Designing a small binder against an IstB-like ATP-binding domain

The site on the IstB-like ATP-binding domain-containing protein from Coriobacteriales posed a mixed chemical problem. It combined the largely nonpolar face of a helix, the edge of a strand with backbone groups available for hydrogen bonding, and a second helix bearing aromatic rings. A binder had to cover the greasy surfaces without leaving polar groups buried and unpaired. None of these binders was made or assayed, so all structures and binding effects are predictions.

Target sequence: MGRAEVVLLISKTGCGKSFLCQALGNAACSKLIPTRYLRLADVFDRLNRSRAFDAASYYSFIDDLKSVQLLILDDFLTTPIATQNAVDLFEILEGCNEKVATLIASQLEPHEWYLWIEGESMADSILGRVASAARRYDLDGPDMRRYFAKDMPEL

Starting design, an 87-residue minibinder: MKVLFENLEEAEQAVRELSSDPDIEFNGWKIKGMSEGEAEIVPFENGYALMIPIPTDEPNVIYLFGFKLSPEKLEKYKKKPYFKVVN

In the starting model, the binder's second strand ran along the target's strand, with binder K30 and K32 forming backbone hydrogen bonds to target D140 and D138. Binder W29 and F44 lay against the helix carrying target F19, while Y63 and F65 met target Y147. A script chose the swaps, all in the binder, and each step was built on and compared with the best design so far.

The first step combined E12R, I31F, M34N and K68D, and was predicted to bind far worse. The model could no longer place the binder reliably. I31 had rested on target Y137 and L139, M34 on Y137, and K68 on F19, while E12 had no stable partner. A rigid ring at 31 may have been too bulky, and the shorter, polar side chains at 34 and 68 offered little to aromatic neighbors, but these effects could not be separated.

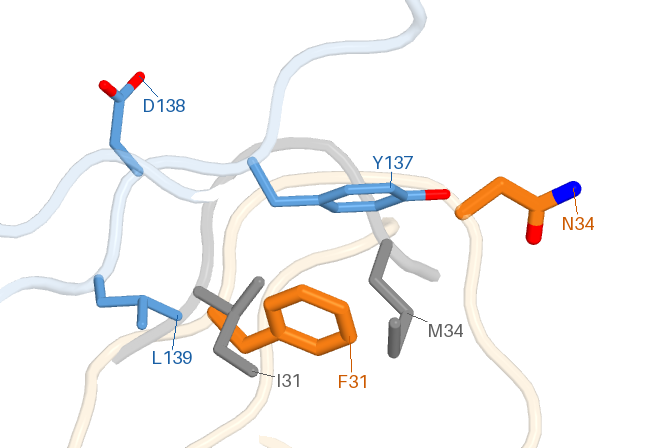
Binder swaps I31F and M34N beside target Y137, D138 and L139, with old side chains in gray, new ones in orange and target residues in blue. Each close-up shows one of several predicted models, with close polar atoms joined by dashes; the text goes by what most predictions agree on, which may be fewer bonds.

With S20E, N27P, G66L and F83M, the modelled interaction got weaker. Binder positions 20 and 83 stayed out of steady contact. L66 settled against target F19, which glycine had only grazed, but P27 lost the asparagine's contact with target G16. Binder A49 and K68 also came off F19, and K30 fitted less closely against target D140. Proline lacks a backbone NH and may have distorted the second strand.

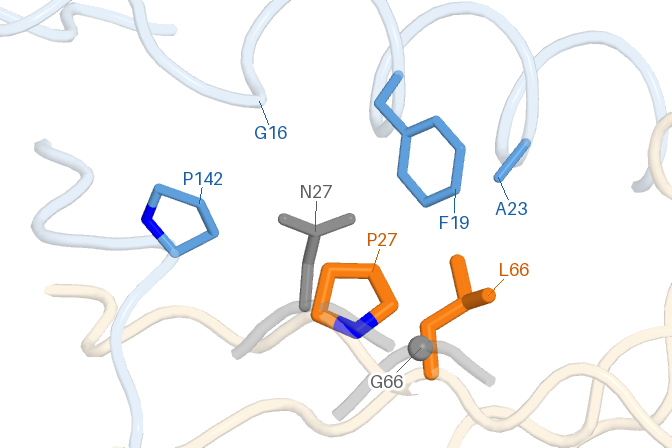
N27P and G66L, shown with target G16, F19, A23 and P142.

Next came F44T and L64R, which made the design much less likely to bind, by the model. No dependable arrangement of the complex emerged. The F44 ring had covered target F19, Q22 and A23, a span too wide for threonine. L64 had sat at the edge of target L20, so arginine probably brought a charge into nonpolar surroundings.

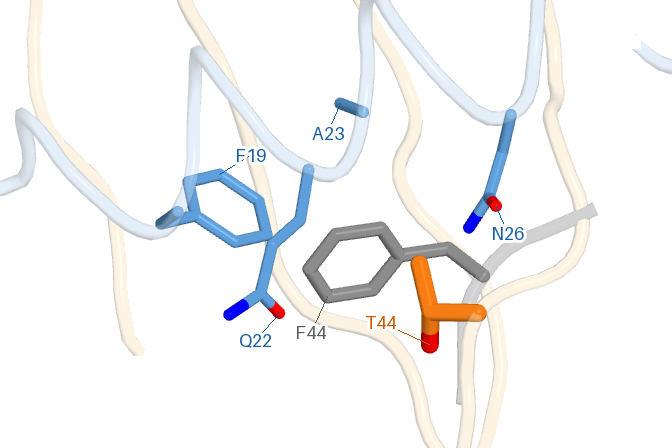
F44T next to target F19, Q22, A23 and N26.

The pair G33P and F44W was computed to be strongly unfavorable, again leaving the binder's position uncertain. G33 had been in a loop skirting target R136 and Y137, just after the paired strand. Proline could have forbidden a backbone shape needed there, or tryptophan could have been too large for the space F44 occupied against the helix.

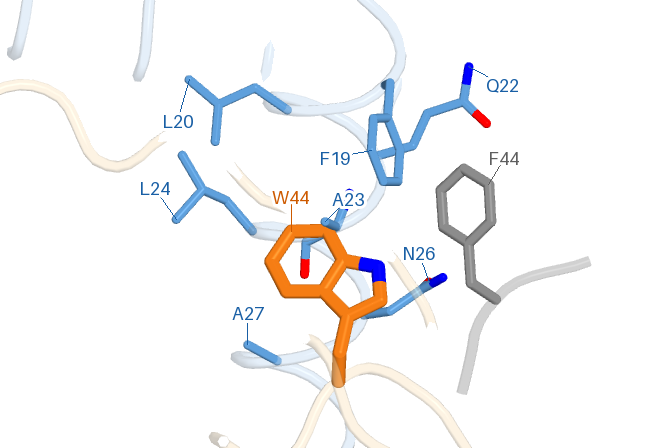
F44W laid onto the earlier design's pose, with target residues including F19, Q22, A23 and N26.

A step with E25I and G66L was predicted to bind better, and became the best design so far. Binder position 25 had no lasting target contact in either form. L66 reached target F19, L20 and A23, and nearby binder L64 closed onto L20, although N27 and W29 drew away from F19 and K30 again loosened against target D140. Leucine probably filled a nonpolar gap left by glycine. Its appearance in the weaker second step suggested that its value depended on the accompanying swaps.

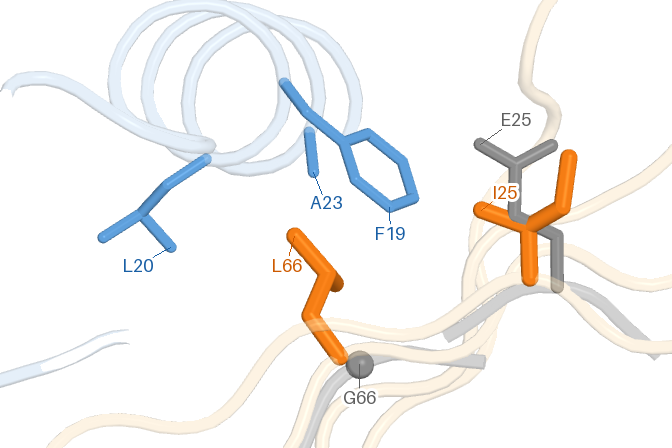
G66L and E25I, with target F19, L20 and A23.

After W29T and F65I, the modelled interaction got much weaker, and no trustworthy complex was found. W29 had hydrogen-bonded to the backbone of target C15 and lain across G16, L20, L139 and D140, bridging helix and strand. F65 had met target M144, Y147 and F148. Both swaps replaced a broad ring with a small branched side chain, which probably could not cover the same surface.

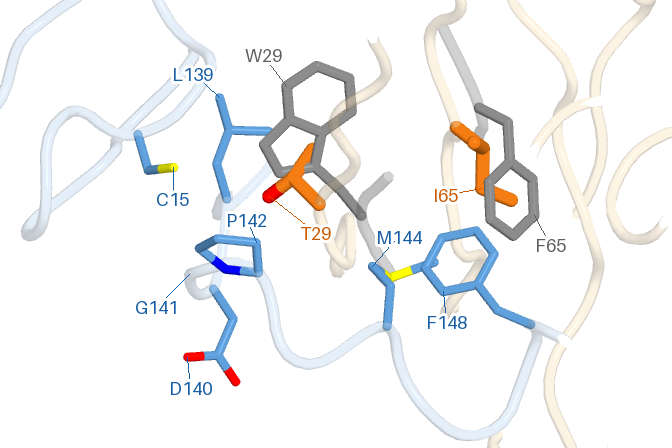
W29T and F65I among target residues including C15, L139, D140, M144 and F148.

The design with I31M and E40D was more likely to bind, by the model, and both swaps were carried forward. Binder M31 touched the same target residues as isoleucine, Y137 and L139. Binder E40 had formed a salt bridge with target K31, whereas the shorter D40 lost it and only brushed target A27. Flexible methionine may have fitted more comfortably, but the contacts did not explain the gain.

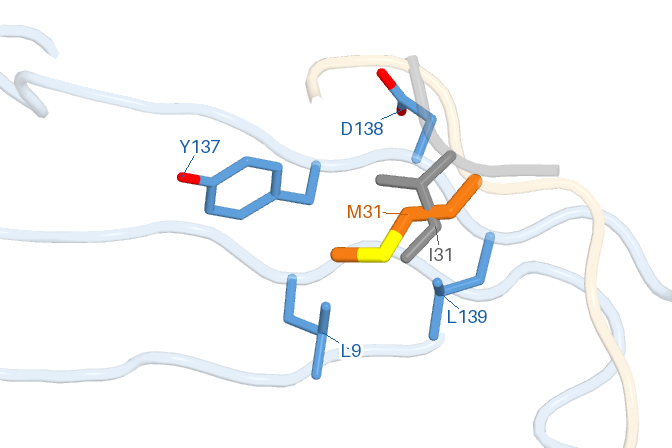
I31M near target L9, Y137, D138 and L139.

R16K together with L66I was predicted to bind much worse, although both swaps were chemically conservative. Binder R16 had been in slight contact with target F148 and M152, which lysine did not maintain. I66 still met target F19 and L20, and binder N27 regained F19, but A49 and K68 lost F19 and L64 lost L20. Isoleucine branches closer to the backbone than leucine, and this may have unsettled the neighboring side chains.

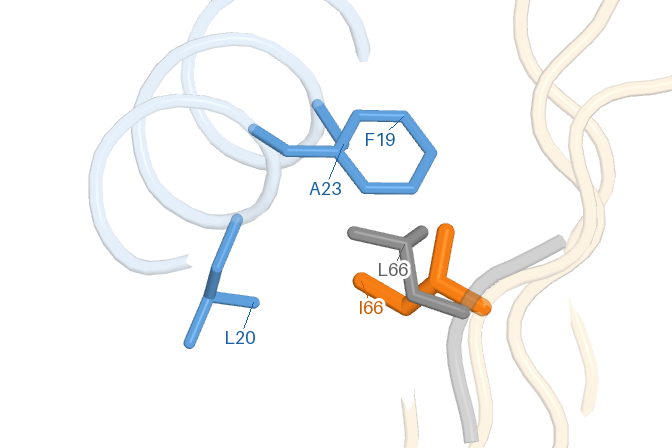
L66I against target F19, L20 and A23.

Combining G28L with W29T was computed to be highly unfavorable. L28 gained target M144, where glycine had merely skimmed G141 and P142. T29 kept only target L139, giving up the hydrogen bond to C15 and the contacts with G16, L20, D140 and G141. Binder F65 also lost target M144, and S19 lost F148. Both designs containing W29T had fared badly, consistent with a need for the large ring, though that swap was never tried alone.

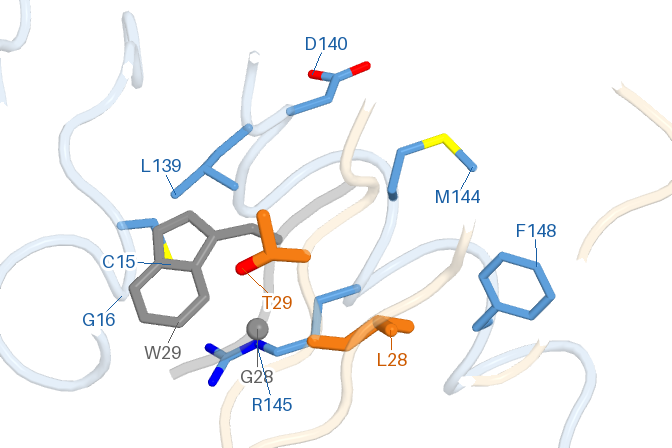
W29T and G28L, with target residues including C15, G16, L139, D140 and M144.

The modelled interaction also weakened sharply with M31L and F44S. Leucine preserved the contacts with target Y137 and L139. Serine, however, only grazed target F19 and N26, where phenylalanine had covered F19, Q22 and A23. Binder V42 picked up A23, apparently without making up the loss. The missing ring was the likelier cause.

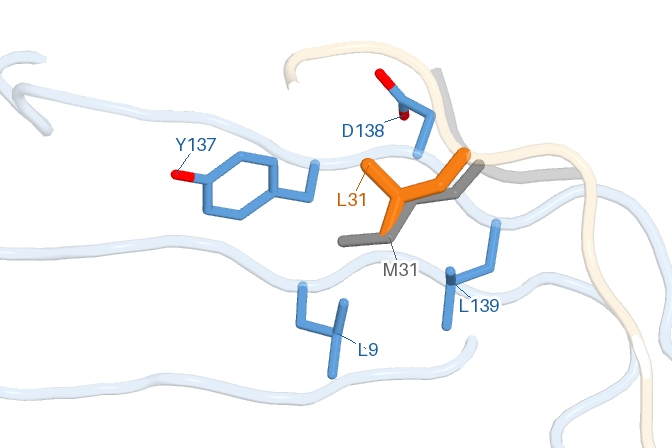
M31L alongside target L9, Y137, D138 and L139.

K30R and F67D left the design far less likely to bind, by the model, with no well-defined placement on the target. K30 had bonded to target D140 through its backbone, which arginine could in principle also do. F67 had hardly reached target F19, so direct contacts explained little. Aspartate in place of an aromatic residue on a strand may have destabilized the binder's own fold.

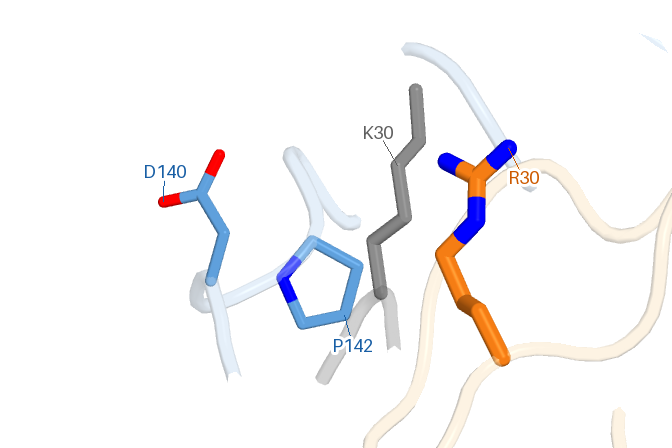
K30R superimposed on the earlier design's pose, near target D140 and P142.

A step carrying E12N, F26W, V42K and F67L was predicted to bind far worse, and its docking was unresolved. Binder V42 had sat against target N26 and A27, and F26 against M144, while E12 and F67 were marginal to the interface. A long, charged lysine seemed a poor match for the close approach to A27, though extra bulk at 26 could also have contributed.

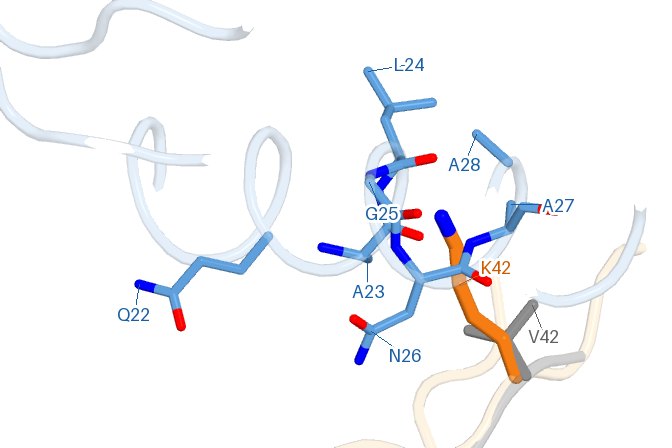
V42K overlaid on the earlier design's pose, with target residues including A23, N26 and A27.

The set R16Q, F44N, F65Y and F67L was computed to be very unfavorable. Binder N44 held target F19 but lost Q22 and A23, and Y65 held Y147 but lost M144. Binder Y63 came away from Y147, while L67 remained peripheral. New contacts from Q16 to target F148, and from V42 and M51 to target A23, did not compensate. Added polarity at both aromatic positions plausibly hurt the fit.

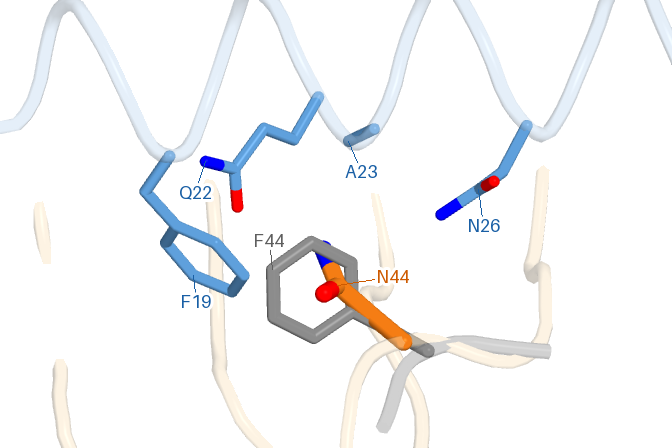
F44N facing target F19, Q22, A23 and N26.

With M51Q and L64S, the modelled interaction became far weaker, and the model settled on no clear binding mode. M51 had lain loosely over target L20, A23, L24 and A27, and L64 against L20. That helix face offered few partners for an amide or hydroxyl, so burying either would probably have been costly.

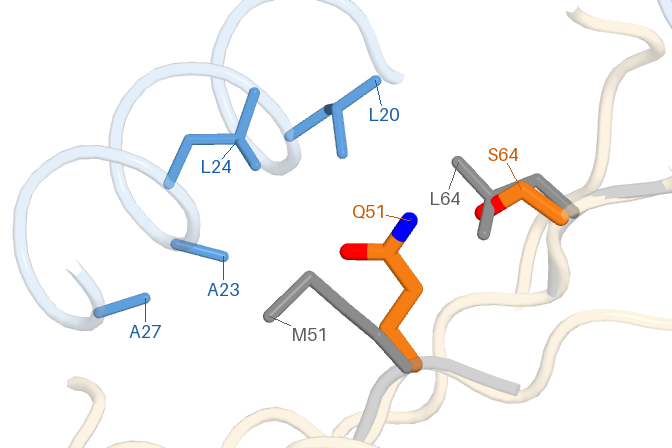
M51Q and L64S placed on the earlier design's pose, by target L20, A23, L24 and A27.

The swaps E12F and K68N were predicted to bind worse. Binder F12 reached target M152, P153 and L155, where glutamate had only brushed Y147, and V15 gained M152. N68 still touched target F19, but binder F65 lost Y147. New contacts with the target's tail, which may be mobile, seemed not to repay that loss or the shorter side chain at 68.

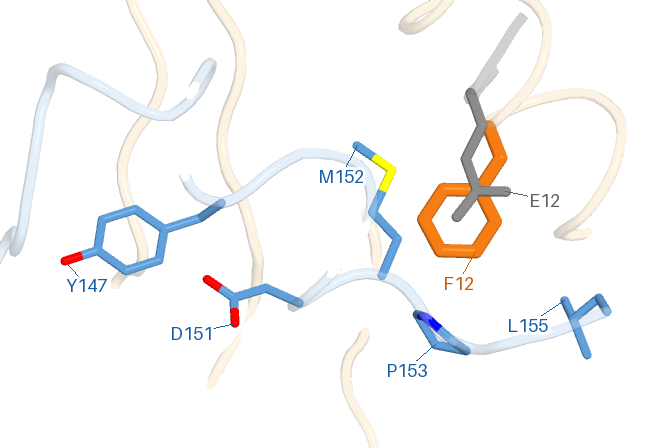
E12F with target Y147, D151, M152, P153 and L155.

A step with F26Y, N27F, M31I and M51F was computed to be favorable, and its swaps were kept. Binder F27 spread over target C15, G16, F19 and P142, where asparagine had made only glancing contact, and F51 sat firmly on A23 and L24. I31, the starting residue, retained target Y137 and L139. Y26 left target M144, but binder Y63 took it up and F65 gained F148. W29 lost its hydrogen bond to target C15, and L64 lost L20. The new phenylalanines plausibly drove the gain by covering more nonpolar surface, although no swap was isolated.

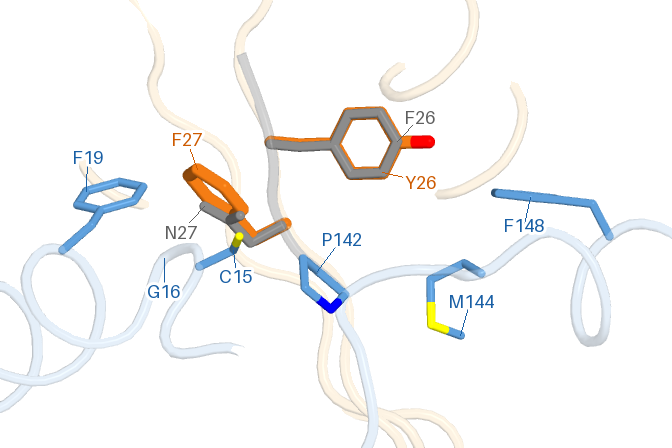
N27F and F26Y, with target C15, G16, F19, P142, M144 and F148.

That design was the best overall. It had a confidently modelled interface and was predicted to bind far better than the start, from which it differed by E25I, F26Y, N27F, E40D, M51F and G66L.

Final design: MKVLFENLEEAEQAVRELSSDPDIIYFGWKIKGMSEGEADIVPFENGYALFIPIPTDEPNVIYLFLFKLSPEKLEKYKKKPYFKVVN

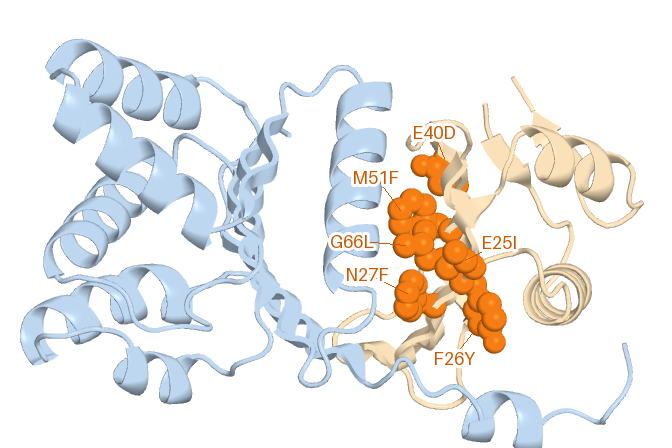
The whole final complex, with the target in pale blue, the binder in pale orange and side chains that differ from the start as orange spheres.

The predictions favored close, nonpolar coverage of the target helix from F19 to A27, supplied by phenylalanine at binder 27, 44 and 51, leucine at 66 and compact valine at 42. They favored tryptophan at binder 29 to bridge that helix and the strand, and backbone pairing from binder 30 and 32 to target D140 and D138. Isoleucine or methionine at binder 31 suited target Y137 and L139, while binder Y63 and F65 together covered target M144, Y147 and F148.

Judging from swaps that always came in combination, the predictions argued against shrinking the rings at binder 29, 44 and 65, enlarging the one at 44, putting polar or charged groups at 42, 51, 64 or 67, and placing proline in or beside the second strand. Fit around the target's F19 helix appeared to count for more than new contacts with its tail.